A phenylalanine juts from a helix of the target, a phage protein from Bacillus thuringiensis, and the heavy-chain loops of an antibody Fv gather around its ring. Every structure and binding outcome described here is computed, not measured.

Target: MQNTKEFTKFELTAEAGTQSYKGILKFQDLKSAMEYAYNRAWNLYGEAASNGQFPTIFDYYEKGMTYEEAIDAFTKSMRENVKYTAVPCE

Starting Fv: VH: QVQLQQSGAELARPGASVKLSCKASGYTSTRNAISWVKQRTGQGLEWIGENTLGYDSKYHNEKFRGKATLTADKSSSTAYVQLSSLTSEDSAVYFCARKIDVITIAYWGQGTLVTVSA VL: DVLMTQTPLSLPVSLGDQASISCRSSQSLKSKYGFDFVEWYLQKPGQSPKLLIYKASFQFSGVPDRFSGSGSGTDFTLKISRVEAEDLGVYYCFQSGHHPPTFGGGTKLEIK

The prefixes H: and L: mark the antibody's heavy and light chains, each numbered sequentially, and residues without a prefix belong to the target. Each trial modifies the best design so far.

In the H:R31G variant, predicted recognition of the target is poorer. H:Arg31, in CDR-H1, forms a salt bridge with Asp59, hydrogen-bonds to the backbone of Ala49 and Phe54, and lies against Ser50, Gly52 and Thr56. Glycine has no side chain to do this work, and the variant cannot be placed reliably on the target.

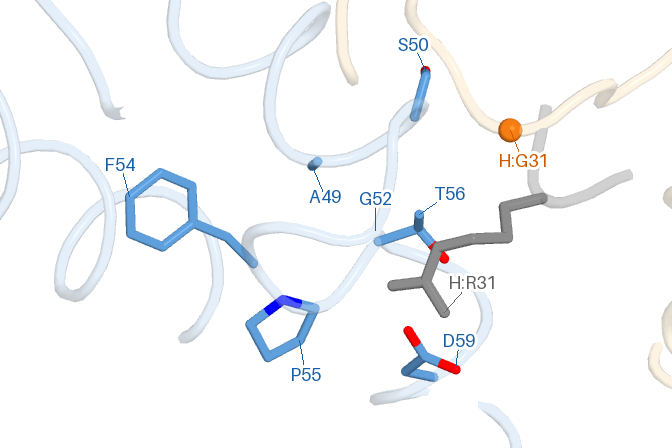
H:R31G near Ala49, Phe54 and Asp59, with the old side chain gray, the new residue orange and the target blue. Here and below, any dashes link polar atoms that lie close in one sampled model; some don't hold up in repeat predictions, and the text doesn't count them.

Against the starting design, H:R31L with H:E50N and H:D101E likely loses heavily on predicted binding. Besides the arginine's network, this puts at risk the hydrogen bonds from H:Glu50 to Tyr61 and from H:Asp101 to Trp42. No dependable complex emerges, and the loss cannot be divided among the substitutions.

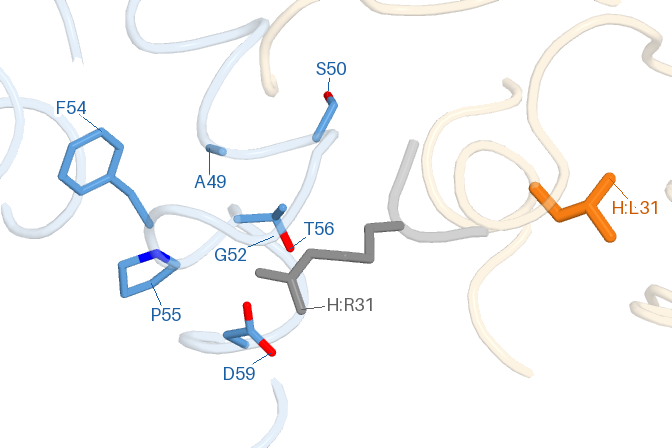
H:R31L laid onto the earlier pose, near Ser50, Phe54 and Asp59.

For binding to the target, H:R31F is predicted to be very harmful. Phenylalanine offers bulk, but its ring can neither pair with Asp59 nor donate hydrogen bonds to the backbone. Its placement is uncertain, though the result suggests that filling the space is not enough.

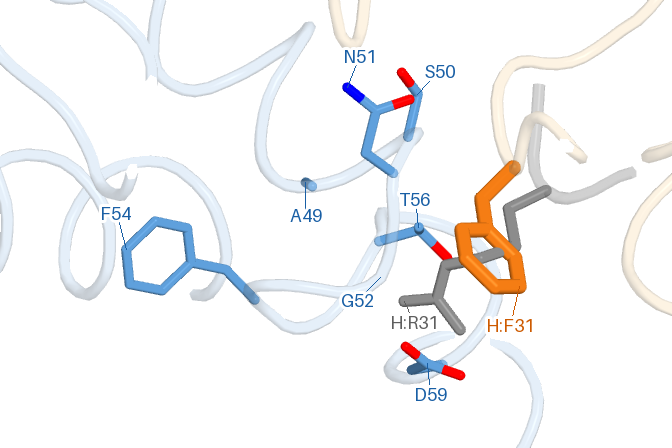
H:R31F beside Ser50, Phe54 and Asp59.

With H:Y59K and L:Y33R, modelled recognition is far poorer. H:Tyr59 in CDR-H2 rests against Tyr61 and Tyr67, while L:Tyr33 in CDR-L1 meets Thr75 and Arg79. Both rings give way to flexible cations, one of which may be repelled by Arg79, but the model is too uncertain to confirm this.

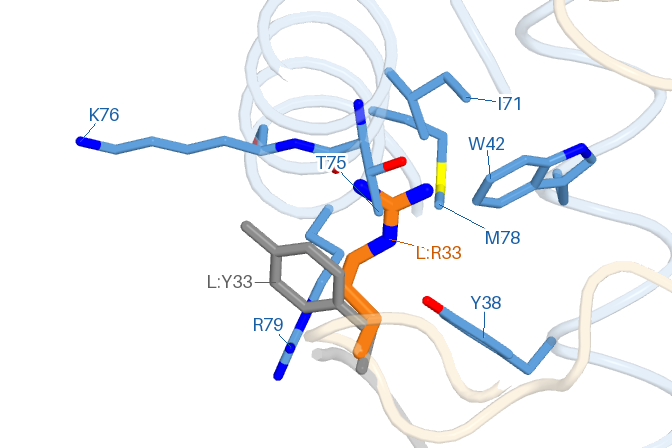
L:Y33R laid onto the earlier pose, near Thr75, Lys76 and Arg79.

The pair H:S29G and H:S57Y is expected to lose to the starting design on binding. H:Ser29 hydrogen-bonds to the Ser50 backbone, and H:Ser57 bonds to Glu62 while touching Phe58. Glycine removes a hydroxyl and tyrosine may not keep the bond to Glu62, although no trustworthy pose shows which matters.

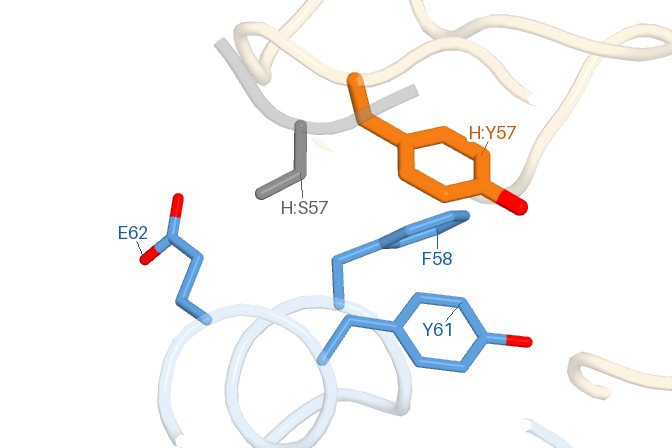
H:S57Y beside Phe58, Tyr61 and Glu62.

H:R31W is harmful to computed binding. Tryptophan can donate a hydrogen bond, but it lacks the charge that arginine presents to Asp59. The variant settles into no convincing arrangement.

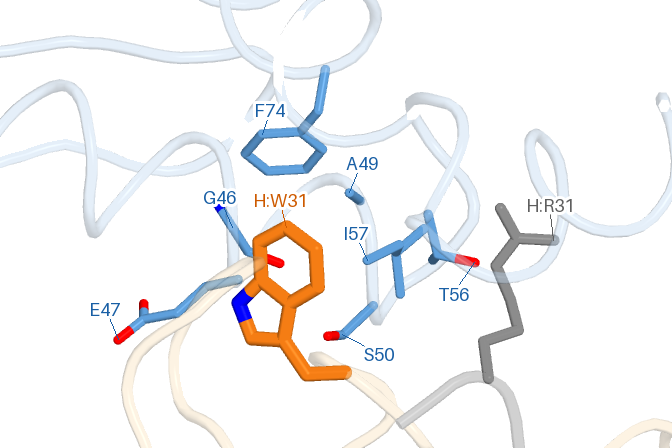
H:R31W laid onto the earlier pose, near Ala49, Ser50 and Thr56.

In the variant carrying H:K99I and L:F35W, predicted recognition is poorer. H:Lys99 in CDR-H3 only grazes Tyr67, whereas L:Phe35 leans on Trp42. Removing a charge or enlarging the ring could disturb these loops, but the new contacts are unresolved.

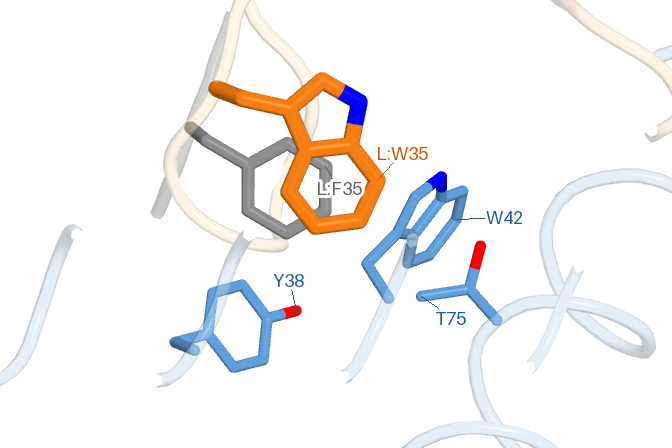
L:F35W among Tyr38, Trp42 and Thr75.

Against the best design so far, H:R31N likely loses on modelled binding. Asparagine is polar but short and neutral, and merely brushes Ser50 where arginine reaches Asp59. The hydrogen bonds from H:Ser57 to Glu62 and from H:Asp101 to Trp42 also disappear. Polarity alone seems insufficient here.

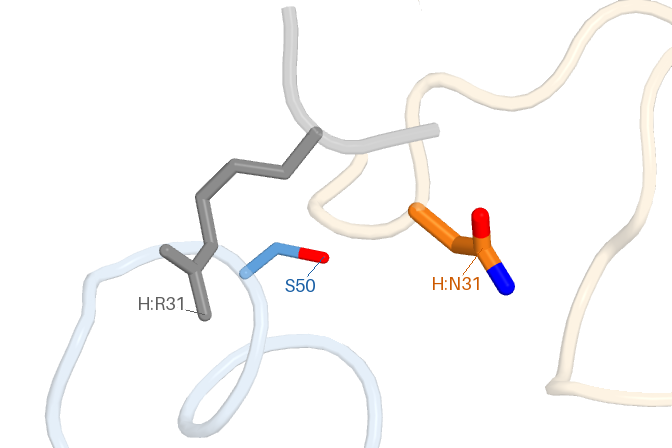
H:R31N near Ser50, with the old binder laid onto the new pose.

Together, H:T52I, L:Y33F and L:F58Y are expected to harm binding. H:Thr52 touches Phe58, L:Tyr33 meets Thr75 and Arg79, and L:Phe58 in CDR-L2 sits against Glu35 and Asn39. Each substitution adds or removes a hydroxyl at the interface, but without a reliable structure the cause stays open.

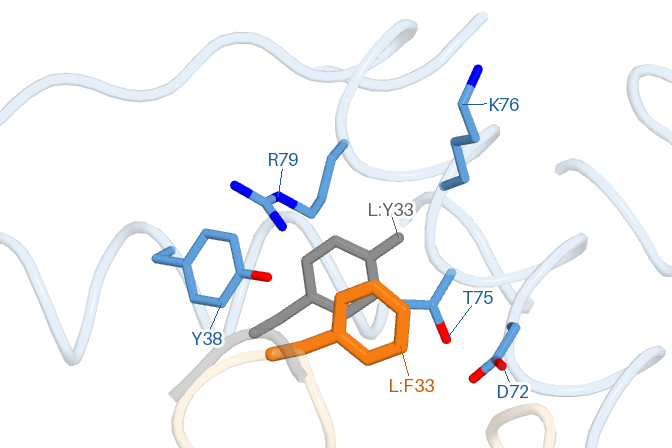
L:Y33F near Thr75, Lys76 and Arg79.

With H:R31L and L:F58Y, predicted recognition is far poorer. Leucine cannot reproduce the arginine's polar bonds, and tyrosine adds a hydroxyl to the ring beside Glu35. Earlier trials cast suspicion on losing the arginine, but neither substitution is isolated and the geometry is unreliable.

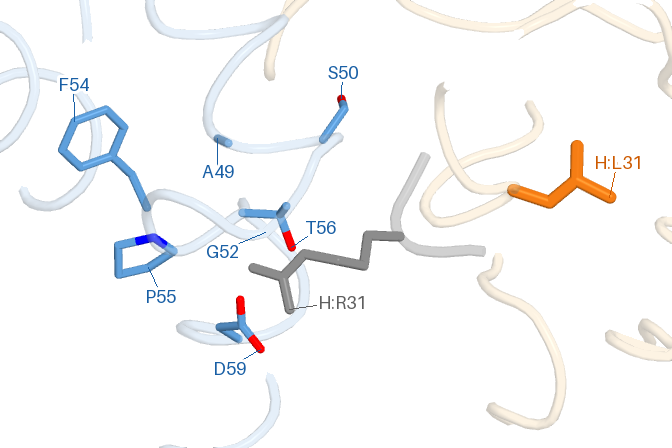
H:R31L laid onto the earlier pose, near Ala49, Phe54 and Asp59.

Against the starting design, L:S31T likely wins by a wide margin on predicted binding, and is carried forward. Neither serine nor threonine holds a steady contact with the target. Nearby in CDR-L1, however, L:Tyr33 now touches Asp72 and hydrogen-bonds to its backbone, and L:Phe35 reaches Asn39. The branched threonine may steady the loop and so position its neighbours.

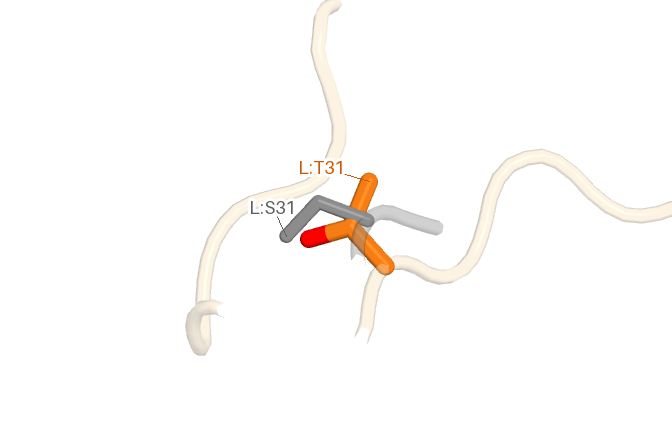
L:S31T, with no target residue close enough to be drawn.

H:N32H with H:Y59D benefits computed binding, and both join the best design so far. H:Asn32 by now only skims Ser50, whereas histidine rests against it and forms a hydrogen bond. H:Asp59 bonds to Tyr61 but gives up the tyrosine's contacts with Thr66 and Tyr67. Elsewhere CDR-L1 gains packing while Phe58 loses some, and neither substitution can take sole credit.

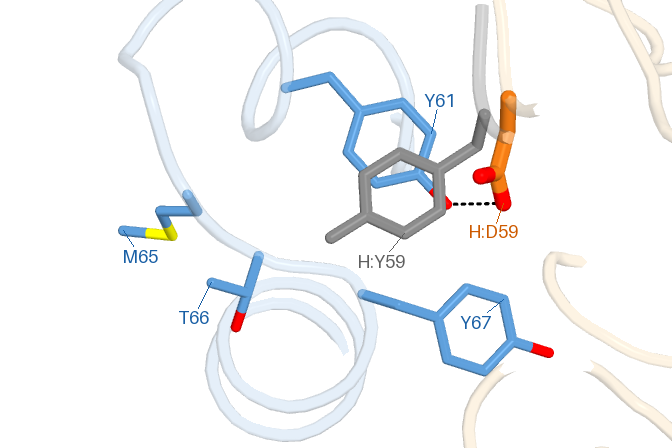
H:Y59D beside Tyr61, Thr66 and Tyr67.

In the H:S57F variant, modelled recognition is poorer. The ring meets Phe58 and Tyr61 at the price of serine's hydrogen bonds to Glu62. H:Arg31 also loses its salt bridge to Asp59 and its bond to the Phe54 backbone, so the added packing apparently fails to repay the polar losses.

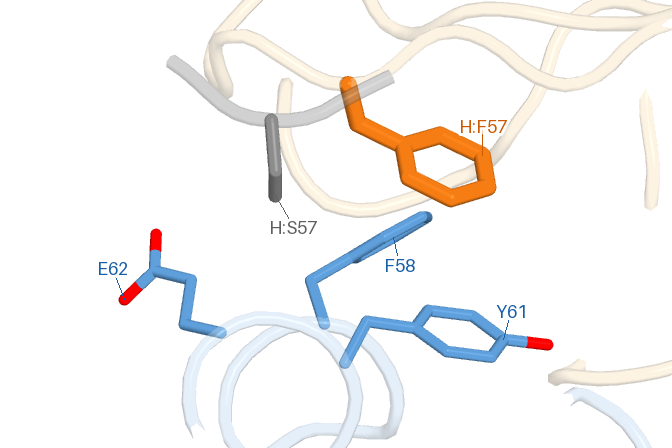
H:S57F beside Phe58, Tyr61 and Glu62.

H:R31K, H:N51S and L:Y54R together likely lose heavily to the best design so far on predicted binding. Lysine keeps the charge yet only lies against Thr56, suggesting that arginine's forked, bond-donating tip matters too. Heavy position 51 hardly reaches Phe58 either way. In the framework, L:Arg54 keeps the tyrosine's bond to Asn43 but loses Asn39, which may add to the cost.

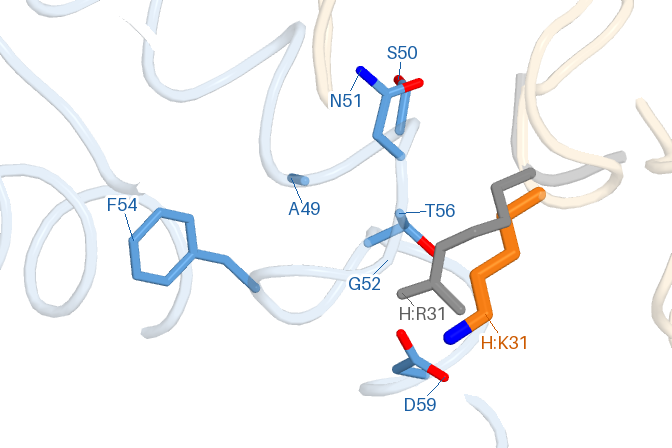
H:R31K near Phe54, Thr56 and Asp59.

For binding, H:D59Y with H:V102G and L:S57K is predicted to be beneficial, and all are kept. The restored H:Tyr59 lies along Tyr61, Thr66 and Tyr67 and bonds to the Tyr67 backbone. Glycine largely surrenders valine's packing against Ile57 and Phe74. L:Lys57 forms a salt bridge with Glu35, where serine had no lasting contact. The gains plausibly outweigh the lost packing, though their shares are unknown.

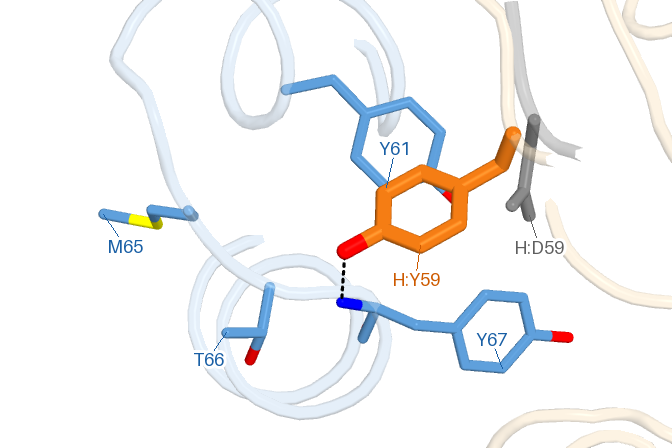
H:D59Y beside Tyr61, Thr66 and Tyr67.

With H:D101N, L:Y33F and L:H98R, computed recognition is intact but no better, so the design stays as it was. Asparagine hydrogen-bonds to Asn43 and makes backbone bonds with Trp42 and Glu47, where aspartate now has only glancing contacts. L:Phe33 still meets Lys76 and Arg79 but drops the bond with Tyr38, and light position 98 remains peripheral. Lost hydrogen bonds to Tyr61 and Tyr67 may offset the gains.

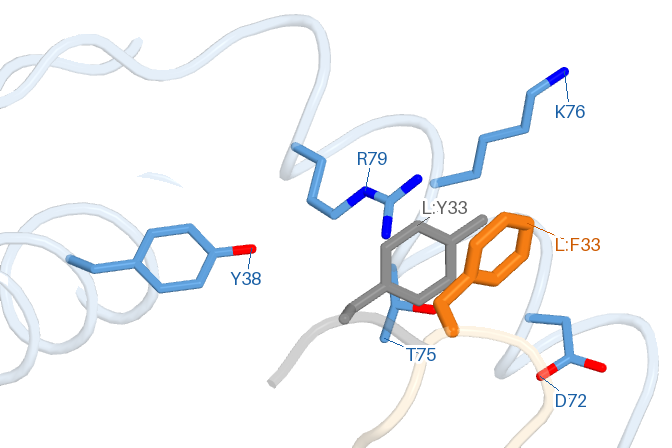
L:Y33F among Tyr38, Asp72, Lys76 and Arg79.

Against the best design so far, H:Y55K with H:S57F and L:H98R likely ties on modelled binding, and is not adopted. Lysine trades tyrosine's hydrogen bonds and its contact with Phe58 for salt bridges to Asp59 and Glu62. H:Phe57 again swaps bonds to Glu62 for aromatic packing, while L:Arg98 scarcely reaches the target. Since H:S57F alone was unfavourable in an earlier design, the lysine may be compensating.

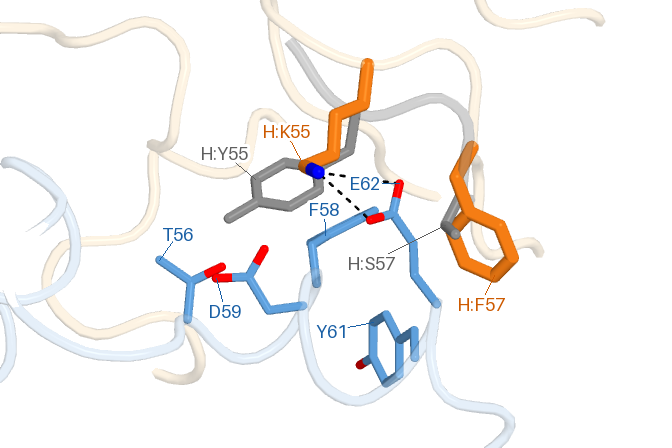
H:Y55K and H:S57F near Phe58, Asp59, Tyr61 and Glu62.

On its own, H:D101N is inconsequential for predicted binding and is left out. The neutral amide touches and hydrogen-bonds to Asn43, which aspartate only grazed. An extra hydrogen bond need not bring a gain, perhaps because both partners must give up bonds to water.

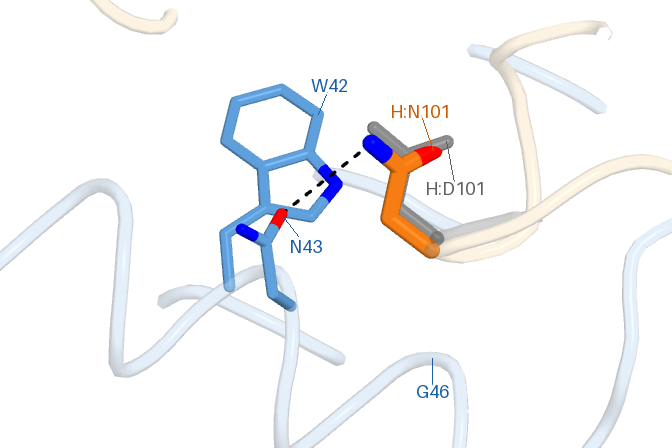
H:D101N near Trp42, Asn43 and Gly46.

The best design overall carries H:N32H, H:V102G, L:S31T and L:S57K, with heavy position 59 back to tyrosine. It is predicted to bind far better than the start, with a confidently modelled interface.

Final Fv: VH: QVQLQQSGAELARPGASVKLSCKASGYTSTRHAISWVKQRTGQGLEWIGENTLGYDSKYHNEKFRGKATLTADKSSSTAYVQLSSLTSEDSAVYFCARKIDGITIAYWGQGTLVTVSA VL: DVLMTQTPLSLPVSLGDQASISCRSSQSLKTKYGFDFVEWYLQKPGQSPKLLIYKAKFQFSGVPDRFSGSGSGTDFTLKISRVEAEDLGVYYCFQSGHHPPTFGGGTKLEIK

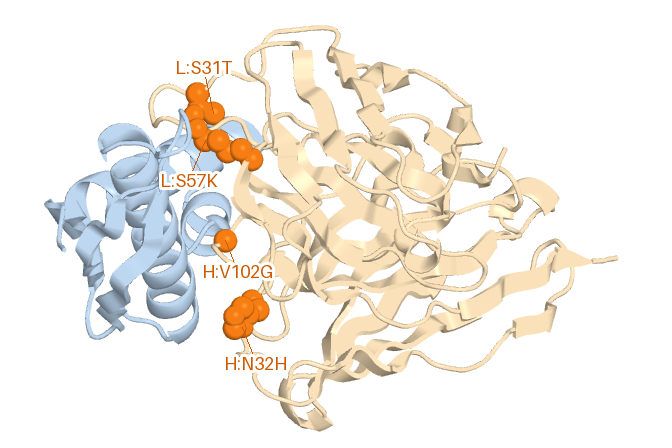
The whole final complex, with the target pale blue, the binder pale orange and the side chains that differ from the start as orange spheres.

The predictions favor arginine at heavy position 31, where it joins Asp59 to the backbone of Ala49 and Phe54. Every variant lacking it fares worse, even one with lysine. Around Phe58, Tyr61 and Tyr67 they favor a mix of packing and hydrogen bonds, supplied by H:Glu50, H:Tyr55, H:Ser57 and H:Tyr59, although aspartate at heavy position 59 also appears in an improved design. The light chain contributes the aromatic rings of L:Tyr33 and L:Phe35, apparently supported by threonine at light position 31, and the bonds of L:Tyr54 and L:Lys55 to Asn39 and Asn43. H:His32 at Ser50 and L:Lys57 at Glu35 belong to favored combinations, though neither is tested alone. The models argue against replacing H:Arg31, or placing a bulky ring at heavy position 57 without making up for the lost bonds to Glu62.